# Designing a nanobody against a plant ribosomal protein

How do you grip a surface crowded with lysines? Each carries a positive charge on a flexible hydrocarbon stalk, so it can pair with an acid, donate a hydrogen bond or lie against something greasy. Our target, a ribosomal protein from green plants, poses this problem at a largely helical site where lysines mingle with nonpolar and acidic residues.

Here is the target sequence: MKVCMLGDAQHVEEAEKMGLDYMDVEALKKMNKNKKLVKKLAKKYHAFLASETIIKKIPRLLGPGLNKAGKFPTLVTHQEFLESKVNETKSTVKFQLKKVLCMGVAVGNLSMCRGP

And here is the starting nanobody: DVQLVESGGGSVQAGGSLRLSCAASGKFSWLNAMGWFRQAPGKEREGVAAGNTETGRTYYADSVKGRFTVSLDNAENTVYLQMNSLKPEDTALYYCAAGLADDDDILDLENYDYWGQGTQVTVSS

Structure prediction before any mutation:
Amino acid sequence: MKVCMLGDAQHVEEAEKMGLDYMDVEALKKMNKNKKLVKKLAKKYHAFLASETIIKKIPRLLGPGLNKAGKFPTLVTHQEFLESKVNETKSTVKFQLKKVLCMGVAVGNLSMCRGP
Amino acid sequence: DVQLVESGGGSVQAGGSLRLSCAASGKFSWLNAMGWFRQAPGKEREGVAAGNTETGRTYYADSVKGRFTVSLDNAENTVYLQMNSLKPEDTALYYCAAGLADDDDILDLENYDYWGQGTQVTVSS
């Protein structure tokens, strides 16, 4: 499960310390709404996080591609610890994947699905 | 910020070998491809060889298969191009690049946002 932080300087520093993949403002500007690259970026990561200072700039920097992929970034405030938000995001994605797998199994065998 | 610096270019006679290096600085974990492109005078820039930094798989233009080898050193953020059995038609300005690609289009220029300044390779007959 891969998460990418679209961060300002503070969140970039935090992401680097914990080994989390990240893009700073300069990397986002370099993308310059390149639809092909934004599509590939959306394919690489299961979820995105963004600093509150960055999140409103996402449509201008990356265009609509993340939103079209259903992966528009989740806000991270500076009052939150990045590691905690990343773990919360990963848990949510794992739950959603488990739910989809149970639905697929339930088509064939009702006894295989157990709730959380 | 990602910066790429090529080195190792030069002049050799046909049949010779050269090894190009490209040192990357900065953090670029969101990118998954590094490779080499070349531009001969009067021609369009073309993909030569590239590797997927996540899988380690390498890909080559037909014109260089069997002669060139791309290798990745993730520990040093460096990509290499070993060029053997060089021909005069390999003469070009060689660029290192980093980008985001799938295996089937890893040699396409449009997948690469980060480029070095280039290093000249000249192969005389």

Numbering runs sequentially along each chain, without an antibody scheme. Every structure and outcome here is computed, and none has been confirmed by experiment. Each step mutates the working design, meaning the best binder so far, and is judged against it.

Step 1. We begin in the binder's CDR3 loop with p.Tyr114Leu. The tyrosine rests against target Lys30. This mutation may render the binder far less potent than the working design. No reliable bound arrangement emerges, perhaps because leucine cannot offer the lysine's stalk the broad face of a ring. We keep tyrosine.

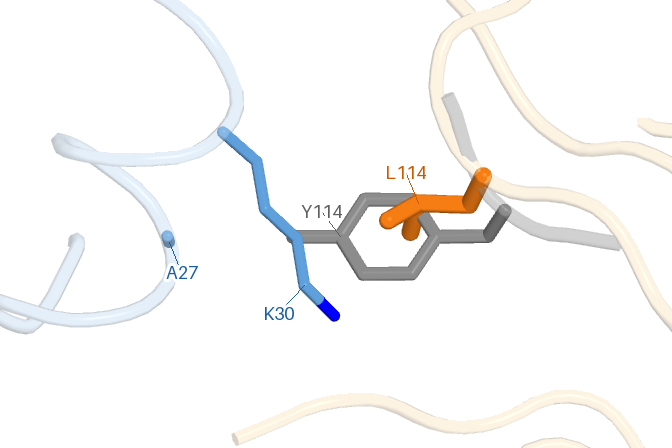
Here is p.Tyr114Leu beside target Ala27 and Lys30, with the old side chain gray, the new one orange and target residues blue. Each close-up shows one of several predicted models, with close polar atoms joined by dashes; the description keeps to bonds found in a majority of the models.

Step 2. The mutation p.Asn111Leu replaces a CDR3 asparagine that hydrogen-bonds to target Lys36. The variant is predicted to perform about on par with the working design. Leucine lies against target Lys36, Leu37 and Lys40, while other contacts shift and binder Asp105 loses its salt bridge to that Lys36. New packing may roughly repay the lost polar contacts. Asparagine stays.

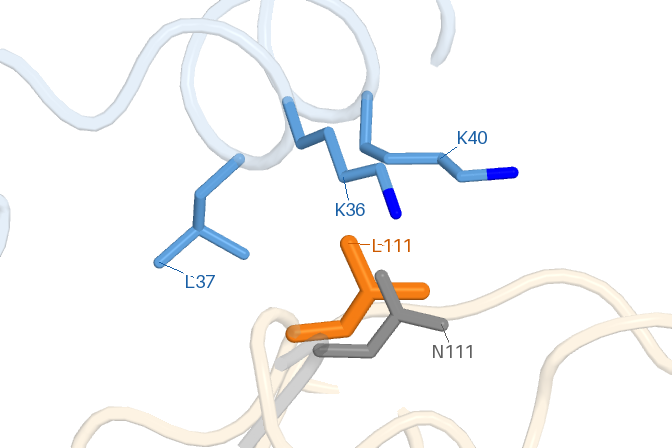
We see p.Asn111Leu with target Lys36, Leu37 and Lys40.

Step 3. Let's talk about p.Lys27Ser/p.Asn32Asp/p.Leu100Tyr. In CDR1, Lys27 forms a salt bridge with target Glu16 and touches target Tyr22, while Asn32 grazes target Lys44. In CDR3, Leu100 sits against target Lys40 and Leu41. The combination badly hurts predicted binding, and the binder cannot be placed with confidence. A lost charge pair or an oversized ring could be responsible, but we cannot separate the mutations, and none is kept.

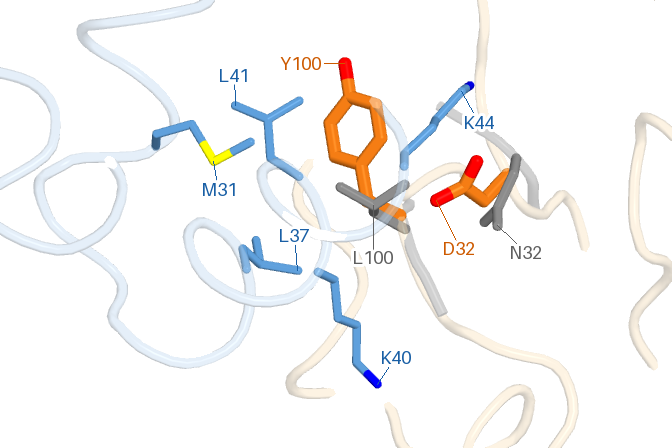
Laid onto the earlier pose, p.Asn32Asp/p.Leu100Tyr appears with target Leu37, Lys40, Leu41 and Lys44.

Step 4. With p.Asp108Tyr, we change a CDR3 aspartate that forms a salt bridge with target Lys36. Put simply, the binder is expected to stick less tightly. Tyrosine only brushes that lysine, which suggests that the charge is worth more here than added bulk. Aspartate remains.

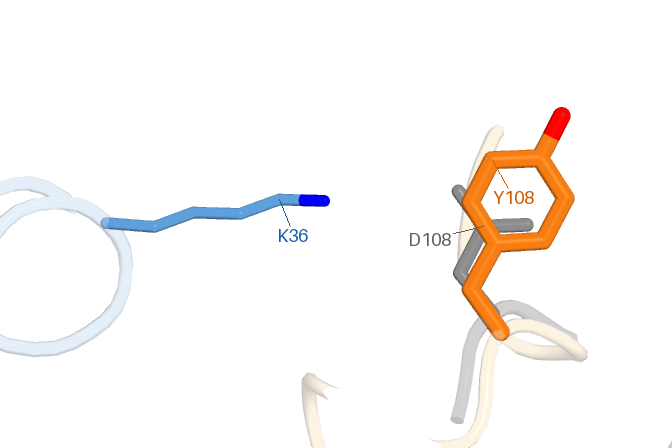
This view shows p.Asp108Tyr and target Lys36.

Step 5. Now p.Asn111Gln lengthens the side chain that hydrogen-bonds to target Lys36 by one carbon. It is predicted to render the binder far less potent, and no dependable complex forms in the model. Since leucine is tolerated, losing that hydrogen bond is an unlikely explanation. The longer reach may fit poorly, though the contacts do not settle it. We keep asparagine.

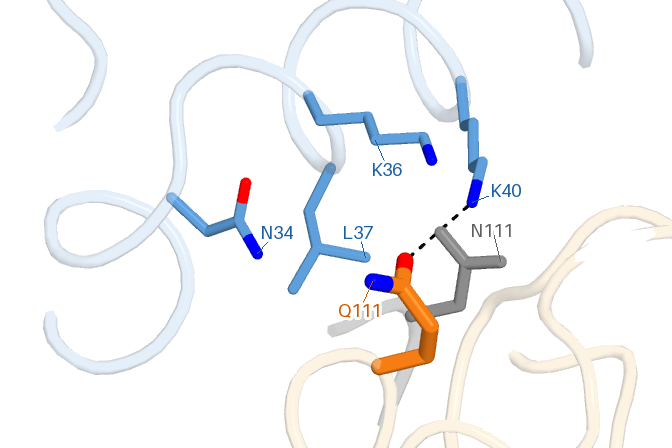
Target Asn34, Lys36, Leu37 and Lys40 are drawn around p.Asn111Gln.

Step 6. The mutation p.Leu100Ala shortens the leucine lying against target Lys40 and Leu41. In the prediction, this variant performs far worse than the working design. Its placement becomes uncertain, probably because a methyl group cannot cover the nonpolar surface that leucine reaches. Leucine stays.

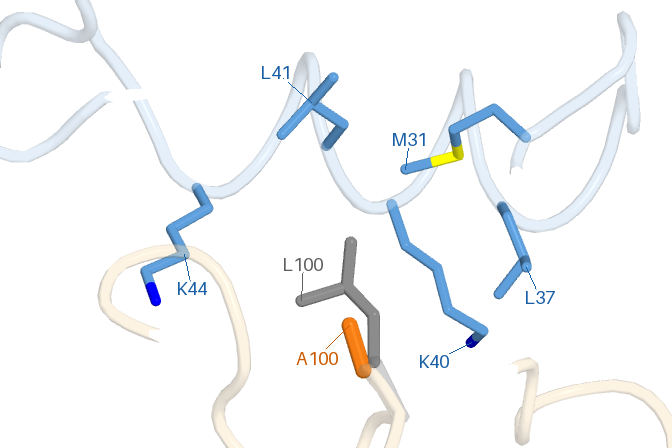
On the earlier pose, we see p.Leu100Ala with target Met31, Leu37, Lys40 and Leu41.

Step 7. Let's talk about p.Asp113Val. This CDR3 aspartate touches target Lys30 and Leu37 without forming a salt bridge. The mutation helps predicted binding. Valine only skims those same residues, while binder Trp30 gains contact with target Met31. Perhaps it helps to remove an unpaired charge from beside a leucine, since stripping water from a carboxylate is costly. Val113 enters the working design.

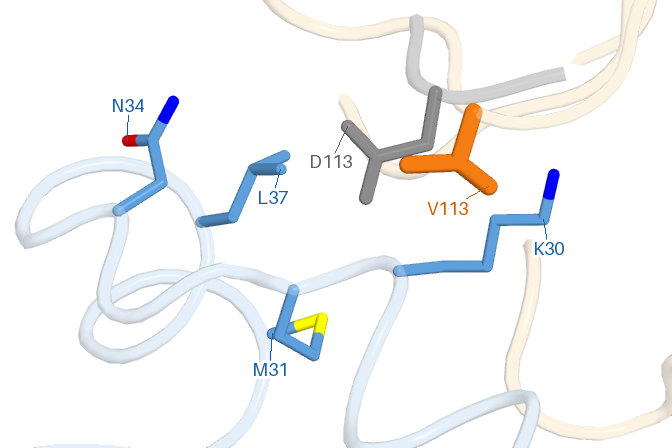
Here p.Asp113Val appears with target Lys30, Met31, Asn34 and Leu37.

Step 8. In CDR1, p.Ser29Pro replaces a serine that hydrogen-bonds to target Asp21 and, through its backbone, to target Lys44. Put simply, the modelled binder sticks more tightly. Proline gives up the first bond, keeps the backbone bond and nestles against target Asp21 and Tyr22. Binder Trp30 also reaches target Leu41, while binder Glu110 eases off target Lys36. The rigid ring may steady the loop as well as add packing. We carry Pro29 forward.

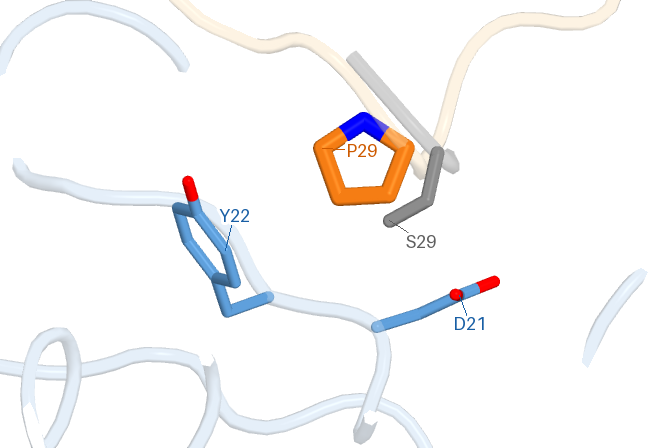
We see p.Ser29Pro next to target Asp21 and Tyr22.

Step 9. Consider p.Trp30Met/p.Leu31Gln/p.Asp108Tyr. The CDR1 tryptophan spreads across target Met23, Ala27, Met31, Leu41 and Tyr45, and its backbone bonds to target Lys44. Binder Leu31 grazes that lysine, and binder Asp108 pairs with target Lys36. These mutations may render the binder far less potent, and the prediction finds no trustworthy placement. We know p.Asp108Tyr is unfavorable alone in an earlier design. Losing the large ring plausibly adds to the damage, but this step does not isolate it. All three are dropped.

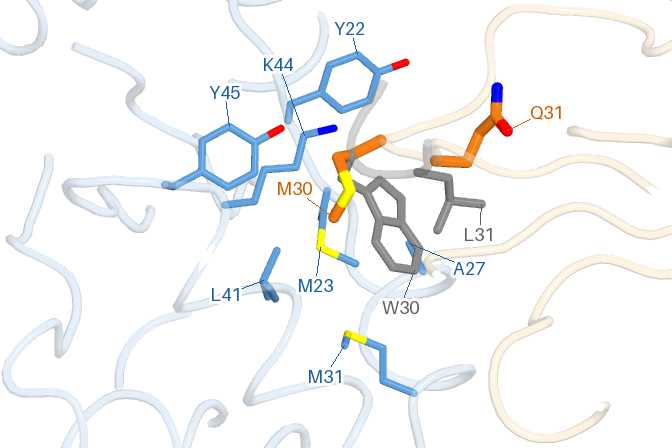
This view shows p.Trp30Met/p.Leu31Gln with target Met23, Ala27, Met31, Leu41, Lys44 and Tyr45.

Step 10. Next comes p.Pro29Ser/p.Glu54Asp/p.Asn111Ser. The proline rests on target Asp21 and Tyr22, the CDR2 glutamate bridges target Lys2 and Lys44, and the asparagine now only brushes target Lys36, Leu37 and Lys40. The variant is computed to perform worse than the working design. Ser29 regains its bond to target Asp21 and Ser111 bonds to target Lys40, but binder Asp102 loses its bridge to that lysine, and Asp54 reaches only target Lys44. Undoing the proline and shortening the acid may both contribute. The working design stands.

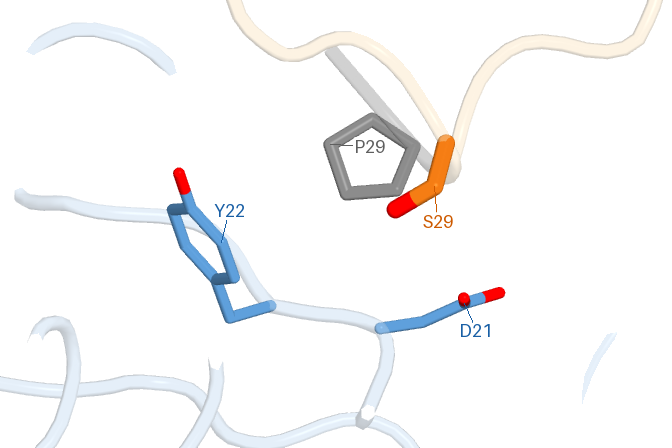
Target Asp21 and Tyr22 are drawn beside p.Pro29Ser.

Step 11. Let's talk about p.Leu31Val/p.Thr55Asp/p.Glu110Asp. The leucine grazes target Lys44, the CDR2 threonine has no lasting contact, and the CDR3 glutamate skims target Asn34, Lys36 and Leu37. Together, the mutations help predicted binding. The new residues remain just as peripheral. Elsewhere, the binder's framework Asp1 gains a salt bridge to target Lys30, and its Trp30 loses touch with target Leu41. Extra negative charge may suit this basic surface, but the contacts do not clearly explain the gain. All three are carried forward.

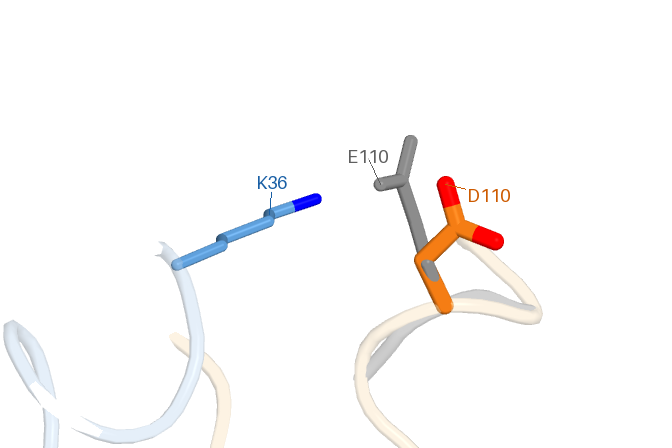
Here is p.Glu110Asp with target Lys36.

Step 12. The mutation p.Asp110Tyr replaces an aspartate in light contact with target Asn34, Lys36 and Leu37. Put simply, the binder is expected to stick about as before. Tyrosine brushes target Asn34 and Leu37, while binder Asp105 and Asn111 lose their polar links to target Lys36. Why those losses cost so little is unclear, though this edge position seems tolerant. We keep aspartate.

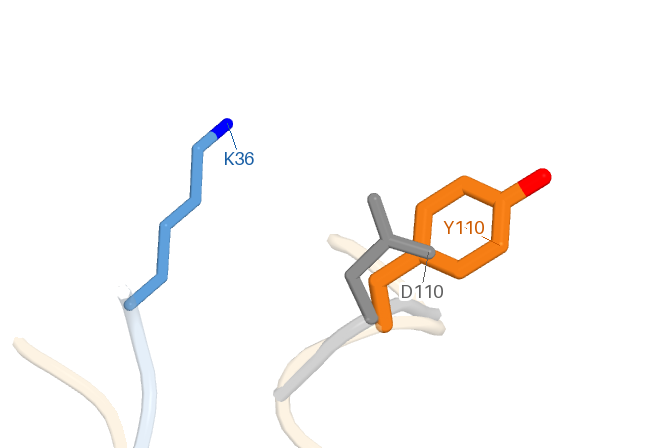
We see p.Asp110Tyr alongside target Lys36.

Step 13. With p.Trp30Asp, we change the tryptophan that now covers target Met23, Ala27 and Met31 and bonds through its backbone to target Lys44. This is predicted to render the binder far less potent. No convincing bound structure remains, presumably because a small, charged side chain is a poor match for that greasy patch, however basic its surroundings. Tryptophan stays.

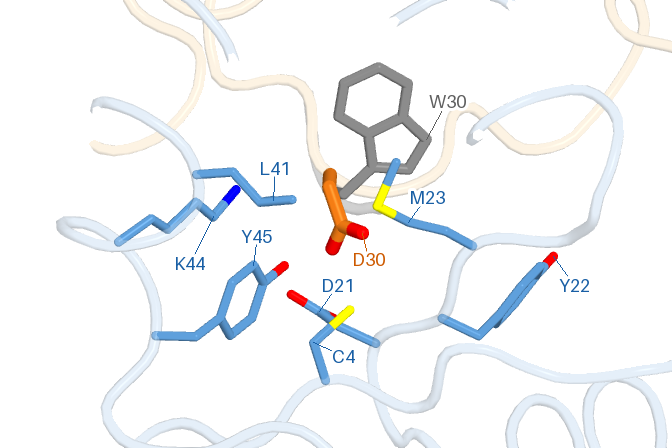
Laid onto the earlier pose, p.Trp30Asp appears with target Met23, Leu41, Lys44 and Tyr45.

Step 14. Now take p.Pro29Gln/p.Ala101Tyr/p.Asp102Gln. The proline contacts target Asp21, Tyr22 and Lys44. In CDR3, Ala101 grazes target Lys40, and Asp102 bridges target Lys40 and Lys43. The modelled variant performs far worse than the working design. Gln29 keeps only its contact with target Asp21, Tyr101 hardly meets target Lys40, and Gln102 leans on that lysine with no salt bridge. Binder Asp1 and Asp105 lose their bridges too, although binder Asp104 picks up target Lys36 and Lys40. Disturbing both loops probably outweighs that compensation. None of these mutations is kept.

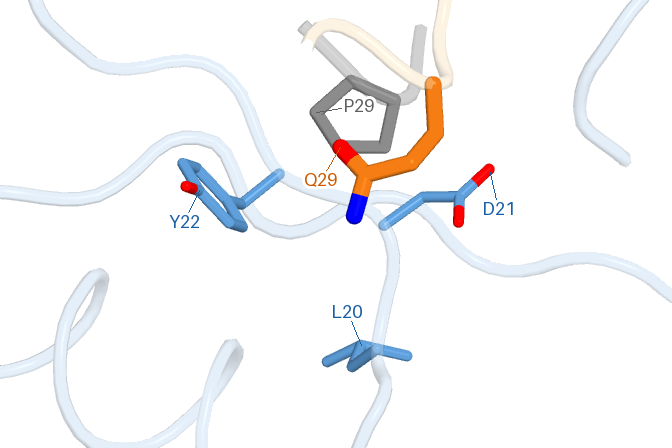
This view shows p.Pro29Gln with target Leu20, Asp21 and Tyr22.

Step 15. Let's talk about p.Lys27Arg/p.Leu100Glu/p.Tyr114Glu. The lysine pairs with target Glu16, the leucine lies against target Lys40 and Leu41, and the tyrosine rests on target Lys30. The combination severely hurts predicted binding and leaves the binder without a reliable placement. Steps 1 and 6 suggest that the glutamates sacrifice important packing, though no single mutation can be blamed here. The working design is unchanged.

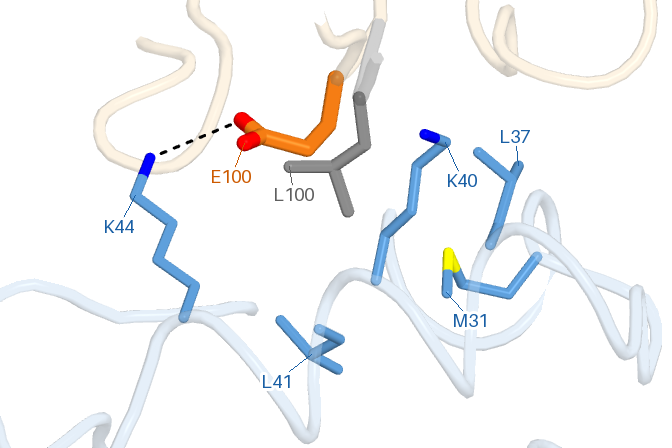
Target Met31, Leu37, Lys40, Leu41 and Lys44 are drawn around p.Leu100Glu.

The best design overall is therefore the one from step 11, carrying p.Ser29Pro/p.Leu31Val/p.Thr55Asp/p.Glu110Asp/p.Asp113Val. It is predicted to be far better than the starting nanobody, and its interface is modelled with confidence.

Here is its sequence: DVQLVESGGGSVQAGGSLRLSCAASGKFPWVNAMGWFRQAPGKEREGVAAGNTEDGRTYYADSVKGRFTVSLDNAENTVYLQMNSLKPEDTALYYCAAGLADDDDILDLDNYVYWGQGTQVTVSS

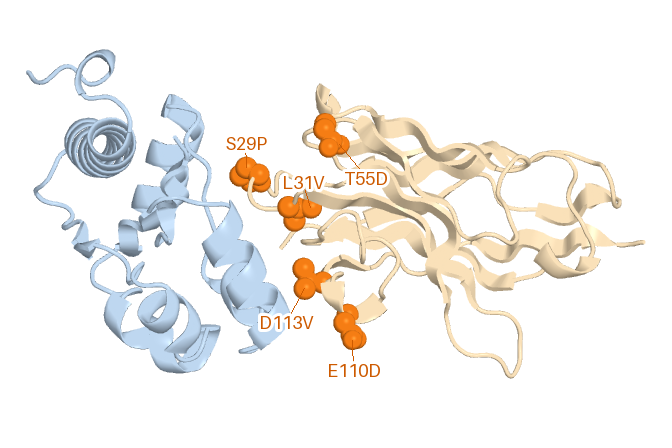
The whole final complex shows the target in pale blue and the binder in pale orange, with side chains that differ from the start as orange spheres.

So what does this target want? The predictions favor nonpolar anchors surrounded by well-placed charges. The binder's anchors are a large aromatic Trp30 over target Met23, Ala27 and Met31, an aliphatic Leu100 against target Lys40 and Leu41, and the ring of Tyr114 on target Lys30. Beside them, proline is preferred to serine at binder position 29, and valine to aspartate at 113.

Around those anchors, binder Glu54, Asp102, Asp105 and Asp108 pair with target lysines, and binder Lys27 pairs with target Glu16, although only Asp108 is tested alone. Binder position 110 accepts aspartate or tyrosine, while 111 accepts asparagine or leucine but not glutamine. The predictions argue against shrinking the anchors, neutralizing the paired acids, or putting an acid in place of an anchor just because a lysine is nearby.